How can a small helical protein grip a surface crowded with positive charge? The chosen site on this target, an RNA 2',3'-cyclic phosphodiesterase from Bacillota, presents arginines and lysines alongside an exposed phenylalanine and a glutamate. A binder must accommodate both the charged tips of these side chains and their nonpolar parts. Every structure and binding outcome described here comes from computation, not measurement.

Target sequence: MRLFIAIELPKSFKAEVSRIQKELKTLSCGGRFVPGDNFHITLHFIGESEDLAGAVAAMREAARGIRPFTLHLGKYASFEKGASRTSILEVKGELSELNALRESLESALADNGFSREMKRFSPHITLGRAVGHDALADAELKALSPNASMTVFGITLFESVRREGRMVYRALHKESF

The starting design, a three-helix minibinder of 63 residues, is the first baseline: SANADRVIRMIADFLAEFFRKGKKTPETKALARELMDELKDYIKNGSDLEELWELYDDLRDMV

Predicted complex (target, then binder):
């Protein structure tokens, strides 16, 4: 099983993400765009593992002492590797609480035999990969003002499954705070 | 590693060009399959598994 742990986005939050992605598509050439049902905020990528029980135990441990917190959509940005661009939306709001959740999850995963993530945590929502646009389009996208808020009530363990030529994320376990 | 970073950049450049201008041809499909096989070797020992799997999935859609 290919596994990751993420924050699910409510329907209204996904709708605003989809609105921005539509603008991105209009202003871009090429690219692979995330289907609307697949938008999420990744907390930890596990990769290939059969240890569901360990992952669930870690999620339960990580959720202890965590209270619901508020996030907002941030601005358009990108990560670049070579000529390839990954187009994202930044995340704003109660970032201290988000970081505390992420650190609690990292510690709980390590205690349950999973590898630590060595990269700095950079919370975001991916819109597309291998996206091409010029500097004018980039400036227009960065000038957009995404407007959505959500309360984070929990975390979800997802399996990445390929069905009928598409990537589908199957929820295996949800842990509430 | 420096070798993994170089391969990742090469694949990222290939994907950017393909999704901008390219067509699915026997040659681009064969290259995509070769790059997928190379990525599997890095995925076993890679410290950036999410990026490697994203590249793999993008290559798989070309074949």
């Amino acid at each position: 099983m290919r596994l990751f742990i993420a924050i699910e986005l409510p329907k209204s939050f996904k709708a605003e993400v989809s609105r921005i992605q539509k603008e991105l598509k209009t202003l871009s050439c090429g690219g692979r765009f995330v289907p609307g049902d697949n938008f999420h905020i990744t907390l930890h990528f596990i990769g290939e593992s059969e240890d569901l029980a360990g992952a669930v135990a870690a999620m339960r441990e990580a959720a202890r002492g965590i209270r619901p917190f508020t996030l907002h959509l941030g601005k358009y940005a990108s990560f670049e590797k070579g000529a390839s661009r990954t187009s994202i939306l930044e995340v704003k709001g109660e970032l201290s609480e988000l970081n505390a959740l992420r650190e609690s999850l990292e510690s709980a995963l390590a205690d349950n035999g999973f590898s630590r993530e060595m990269k700095r945590f950079s919370p975001h929502i991916t819109l597309g990969r291998a996206v091409g646009h010029d500097a004018l389009a980039d400036a227009e996208l960065k000038a957009l003002s995404p407007n959505a808020s959500m309360t984070v009530f929990g975390i979800t363990l997802f399996e990445s499954v390929r069905r009928e030529g598409r990537m589908v994320y199957r929820a295996l376990h949800k842990e509430s705070f | 590693s420096a070798n993994a970073d170089r391969v990742i950049r090469m694949i990222a450049d290939f994907l950017a060009e393909f999704f901008r201008k390219g067509k699915k041809t026997p040659e681009t499909k064969a290259l995509a399959r070769e790059l997928m096989d190379e990525l599997k070797d890095y995925i076993k020992n890679g410290s950036d598994l999410e990026e490697l799997w994203e590249l793999y999935d993008d290559l798989r859609d070309m074949v």

What does D58L do? Binder Asp58, in helix 3, forms salt bridges with target Arg32 and Arg129. The replacement is predicted to impair binding. Leucine still rests against Arg32, but both bridges vanish and the binder shifts, suggesting that these arginines prefer a polar partner.

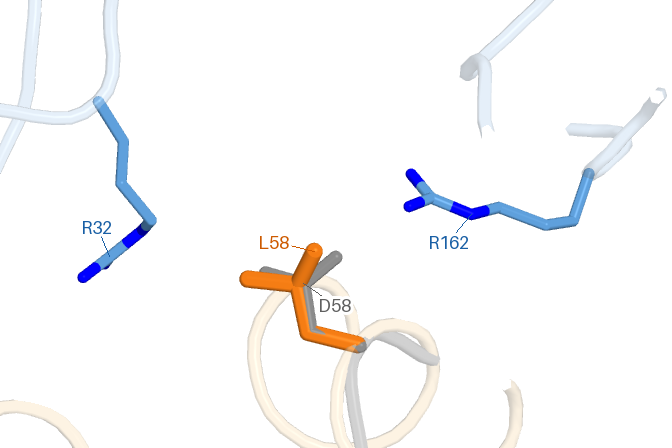
D58L near target Arg32 and Arg162 (blue), with the old side chain gray, the new one orange and the old binder overlaid on the new pose. Only one of the repeated predictions is pictured each time, with dashes for its possible hydrogen bonds; only those that persist from model to model count as bonds in the text.

How does Y42F fare, given that binder Tyr42 in helix 2 has no steady target contact? It is predicted to be neutral. Phenylalanine makes none either, so the hydroxyl seems dispensable in this pose.

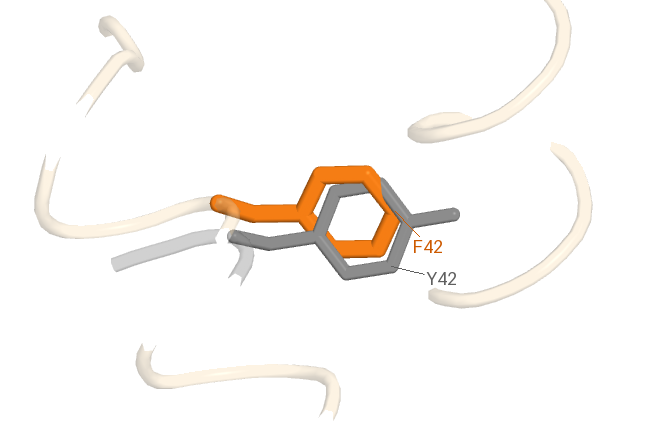
Y42F, with no target residue near enough to show.

Binder Leu15, in helix 1, only grazes target Ala130. What follows from L15F? This mutant is predicted to be deleterious. The ring finds no lasting target contact; its bulk may disturb the binder's own packing, though the contacts do not establish that.

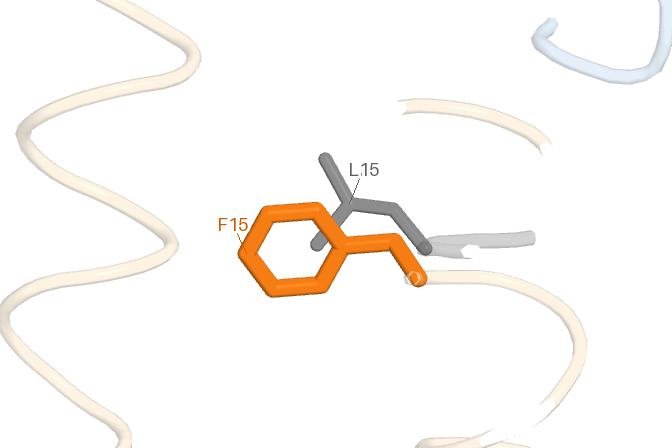
L15F, with no target residue in range.

What about L35M, where binder Leu35 in helix 2 has no steady hold on the target? The replacement is predicted to improve binding and enters the baseline. Methionine has no steady hold either, so the contacts leave the gain unexplained.

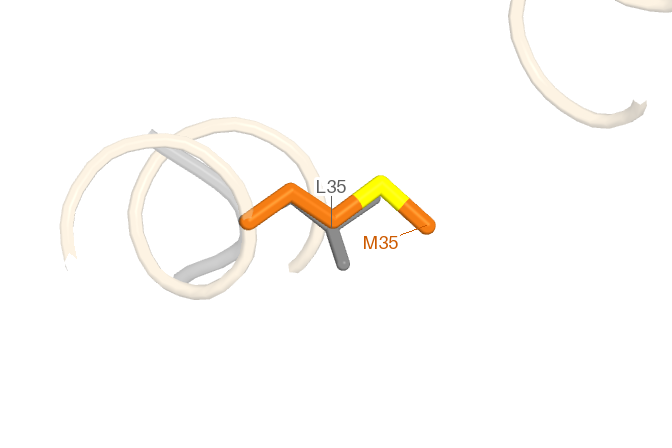
L35M, with no target residue close enough to draw.

Binder Ile8, in helix 1, lies against target Lys81. How does I8V compare? Predicted binding is essentially unchanged. Valine keeps that contact, apparently without needing the extra carbon. Elsewhere, binder Asp57 meets target Met167, and binder Glu50 loses a hydrogen bond to target Thr42.

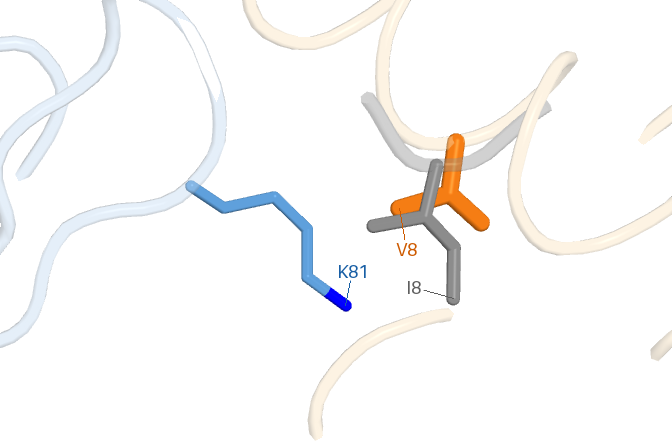
I8V beside target Lys81.

What happens with N3E, at a helix 1 asparagine that makes no consistent target contact? This mutant is predicted to be beneficial and becomes the baseline, now L35M/N3E. Glu3 nestles against target Gly47 and Glu48 and hydrogen-bonds to the latter's backbone, despite the neighbouring like charge. The binder shifts, giving up helix 1 contacts with target Lys81, Gly82 and Ala83. In exchange, binder Arg6 pairs with target Glu48, while binder Met35 and Glu38 reach target Arg32. The gain probably reflects this whole rearrangement.

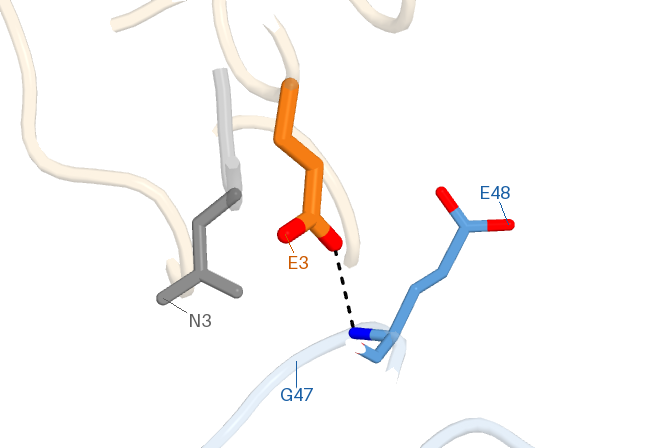
N3E beside target Gly47 and Glu48, with the old binder overlaid on the new pose.

Binder Met35 now leans on target Arg32. What does the reversion M35L do? It is predicted to impair binding severely. Leucine loses the contact, Glu3 disengages, and helix 1 returns to target Lys81 and Ala83. Flexible, unbranched methionine may lie along the arginine more easily, although its earlier advantage came without that contact.

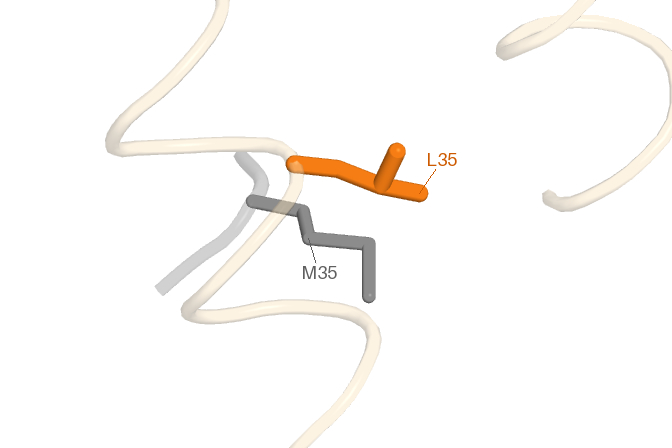
M35L, with the old binder overlaid on the new pose and no target residue in range.

Does K24A matter, when binder Lys24 sits in a loop without steady target contact? The replacement is predicted to be neutral. Alanine likewise stays clear, so this side chain probably contributes little to the interface.

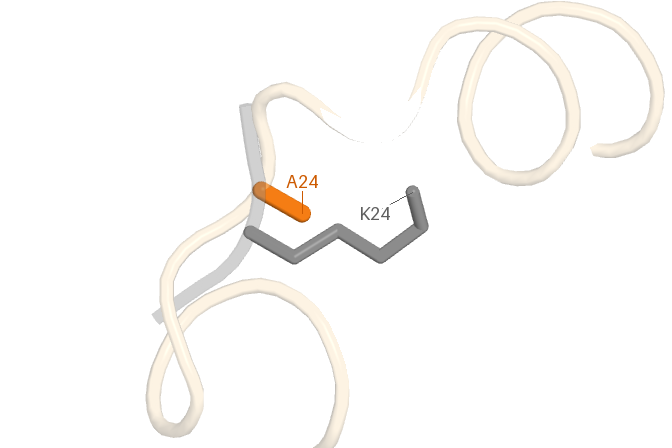
K24A, with no target residue near enough to show.

Binder Asp58 still bridges to target Arg32 and Arg129, so how does D58Q fare? Predicted binding holds level, and aspartate stays. Glutamine touches Arg32 and hydrogen-bonds to it, while binder Glu51 picks up Arg129. Together with the leucine mutant, tested in the earlier pose, this suggests that polarity matters more here than a full charge.

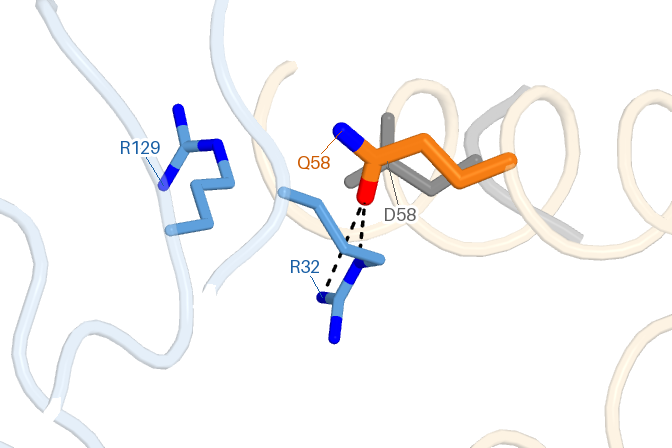
D58Q with target Arg32 and Arg129.

In helix 3, binder Glu50 hydrogen-bonds to target Thr42 and rests on target Phe45. What is the effect of E50V? It is predicted to be strongly deleterious. Valine keeps the ring contact but cannot form the hydrogen bond, and the binder shifts, releasing Glu3. Since I8V lost that bond harmlessly, valine's shorter reach or poor suitability for helices may also contribute.

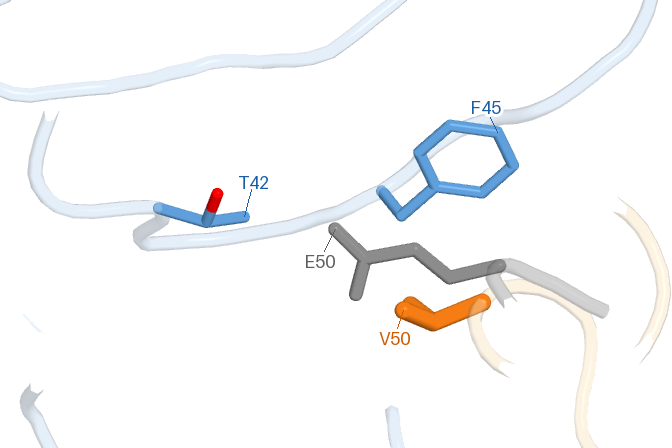
E50V with target Thr42 and Phe45.

What of R60K, where binder Arg60 in helix 3 lies against target Arg162, positive charge beside positive charge? The mutant is predicted to be neutral. Lysine keeps the contact without the close approach of charges, suggesting that this repulsion costs little.

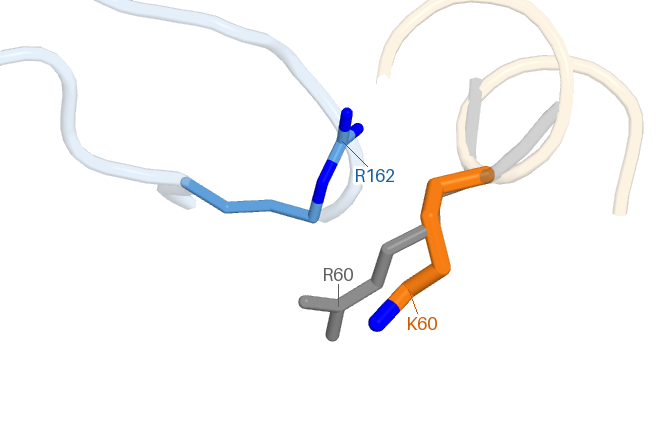
R60K beside target Arg162.

Binder Leu49, in helix 3, sits on target Phe45. What does L49I change? Predicted binding stays about the same. Isoleucine covers the ring too, so either nonpolar shape appears to serve, even though binder Glu50 loses its hydrogen bond to target Thr42.

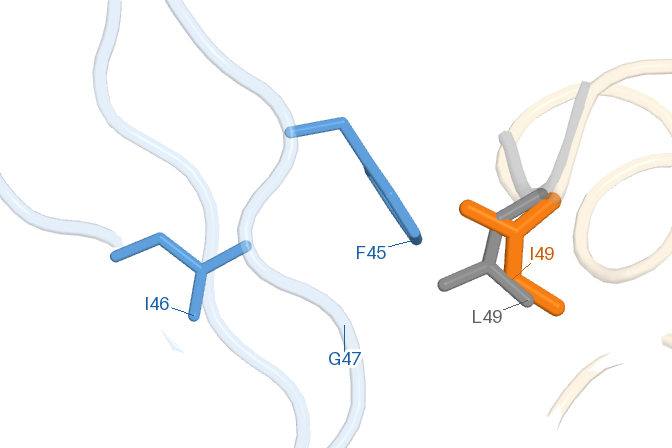
L49I with target Phe45, Ile46 and Gly47.

How does E38D affect the design, given the salt bridge from binder Glu38 in helix 2 to target Arg32? It is predicted to impair binding. Aspartate retains the bridge and even adds a hydrogen bond to target Ser84, so the contacts do not account for the loss. Its weaker preference for helices is one possibility.

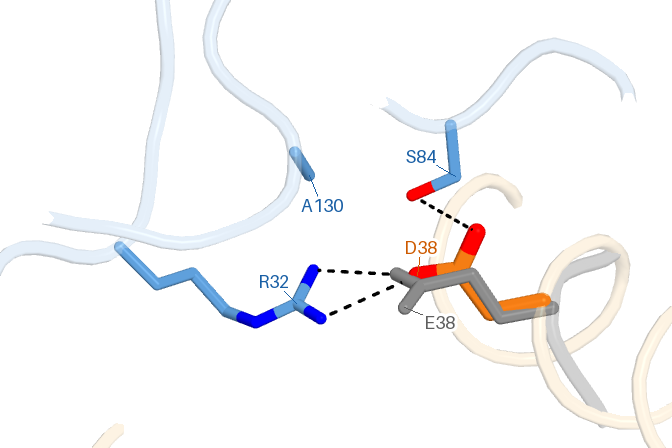
E38D with target Arg32, Ser84 and Ala130.

Binder Ser47, in the loop before helix 3, just brushes target Lys81. What comes of S47D? The replacement is predicted to be highly deleterious. Aspartate finds no steady partner, Glu3 lets go, and helix 1 swings back toward target Lys81 and Ala83. An altered loop shape could be responsible; evidently a nearby lysine does not guarantee a salt bridge.

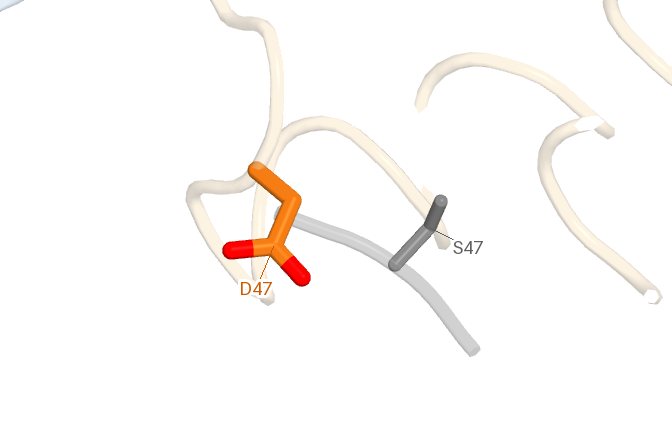
S47D, with the old binder overlaid on the new pose and no target residue in range.

Binder Glu51, in helix 3, forms a salt bridge with target Lys81. What does E51I bring? This mutant is predicted to impair binding. Isoleucine scarcely reaches the lysine, and the binder shifts, losing the Glu3 contacts. The charge pair probably helps hold the baseline's orientation.

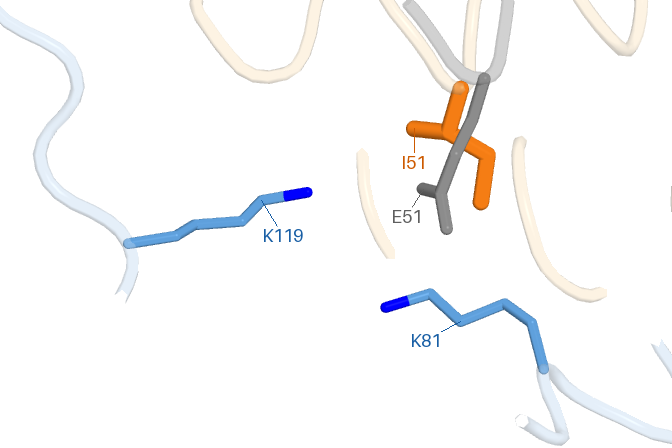
E51I with target Lys81 and Lys119.

What does N45F do at binder Asn45, a helix 2 residue without steady target contact? It is predicted to improve binding and joins the baseline. The new ring lies against target Lys81 and Gly82, while binder Asp41 gains contact with Lys81 and hydrogen bonds to target Ser84. A flat nonpolar face plausibly suits the lysine's carbon chain and the exposed backbone at glycine. These gains seem to outweigh two lost links, from binder Asp57 to target Arg162 and from binder Asp58 to target Arg129.

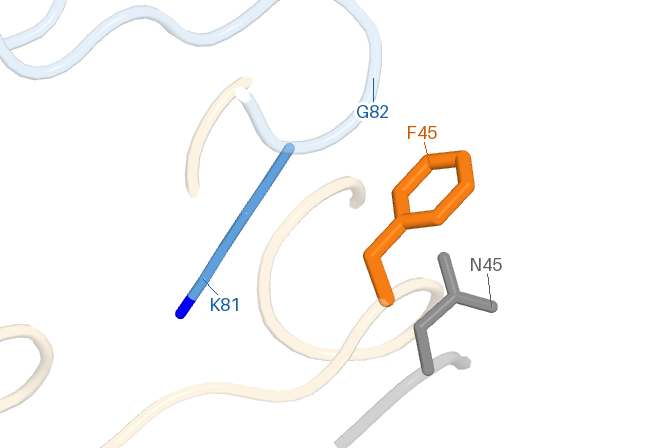
N45F beside target Lys81 and Gly82.

The best design overall is N3E/L35M/N45F, with a confidently modelled interface and predicted binding far better than at the start: SAEADRVIRMIADFLAEFFRKGKKTPETKALAREMMDELKDYIKFGSDLEELWELYDDLRDMV

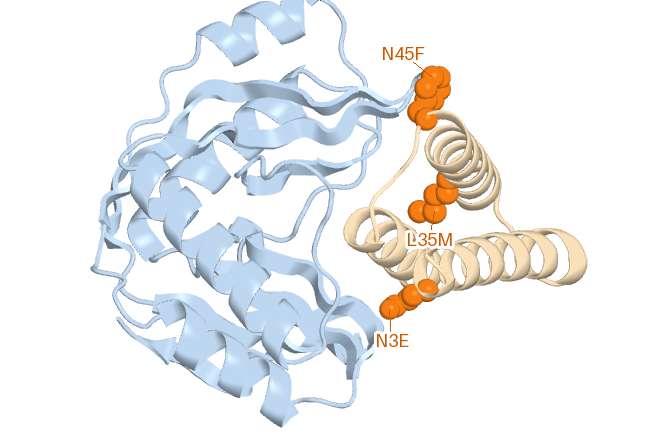
The final complex, with the target pale blue, the binder pale orange and the side chains changed from the start as orange spheres.

For this target, the predictions favor acidic side chains facing its positive charges: binder Glu38 and Asp58 at target Arg32, binder Glu51 at target Lys81 and Arg129, binder Glu54 also at Arg129, and binder Asp57 and Asp61 at target Arg2 and Arg162, respectively. Nonpolar contacts complete the fit, with binder Met35 along target Arg32, binder Phe45 over target Lys81 and Gly82, and binder Leu49 and Trp53 on the target's own Phe45. Polar anchors come from binder Glu3 and Arg6 at target Glu48, binder Glu50 at target Thr42, and binder Asp41 at target Ser84. Several of these residues, including Trp53, were never varied, so their roles rest on modelled contacts alone.

Within the binder, the predictions tolerate glutamine at 58, isoleucine at 49 and lysine at 60. They argue against branched nonpolar side chains in place of the acids at 50, 51 and 58, and against leucine at 35, phenylalanine at 15 and aspartate at 38 or 47. The largest predicted losses all accompany the release of Glu3, so a replacement is best judged by what it does to the whole pose as well as to its neighbours.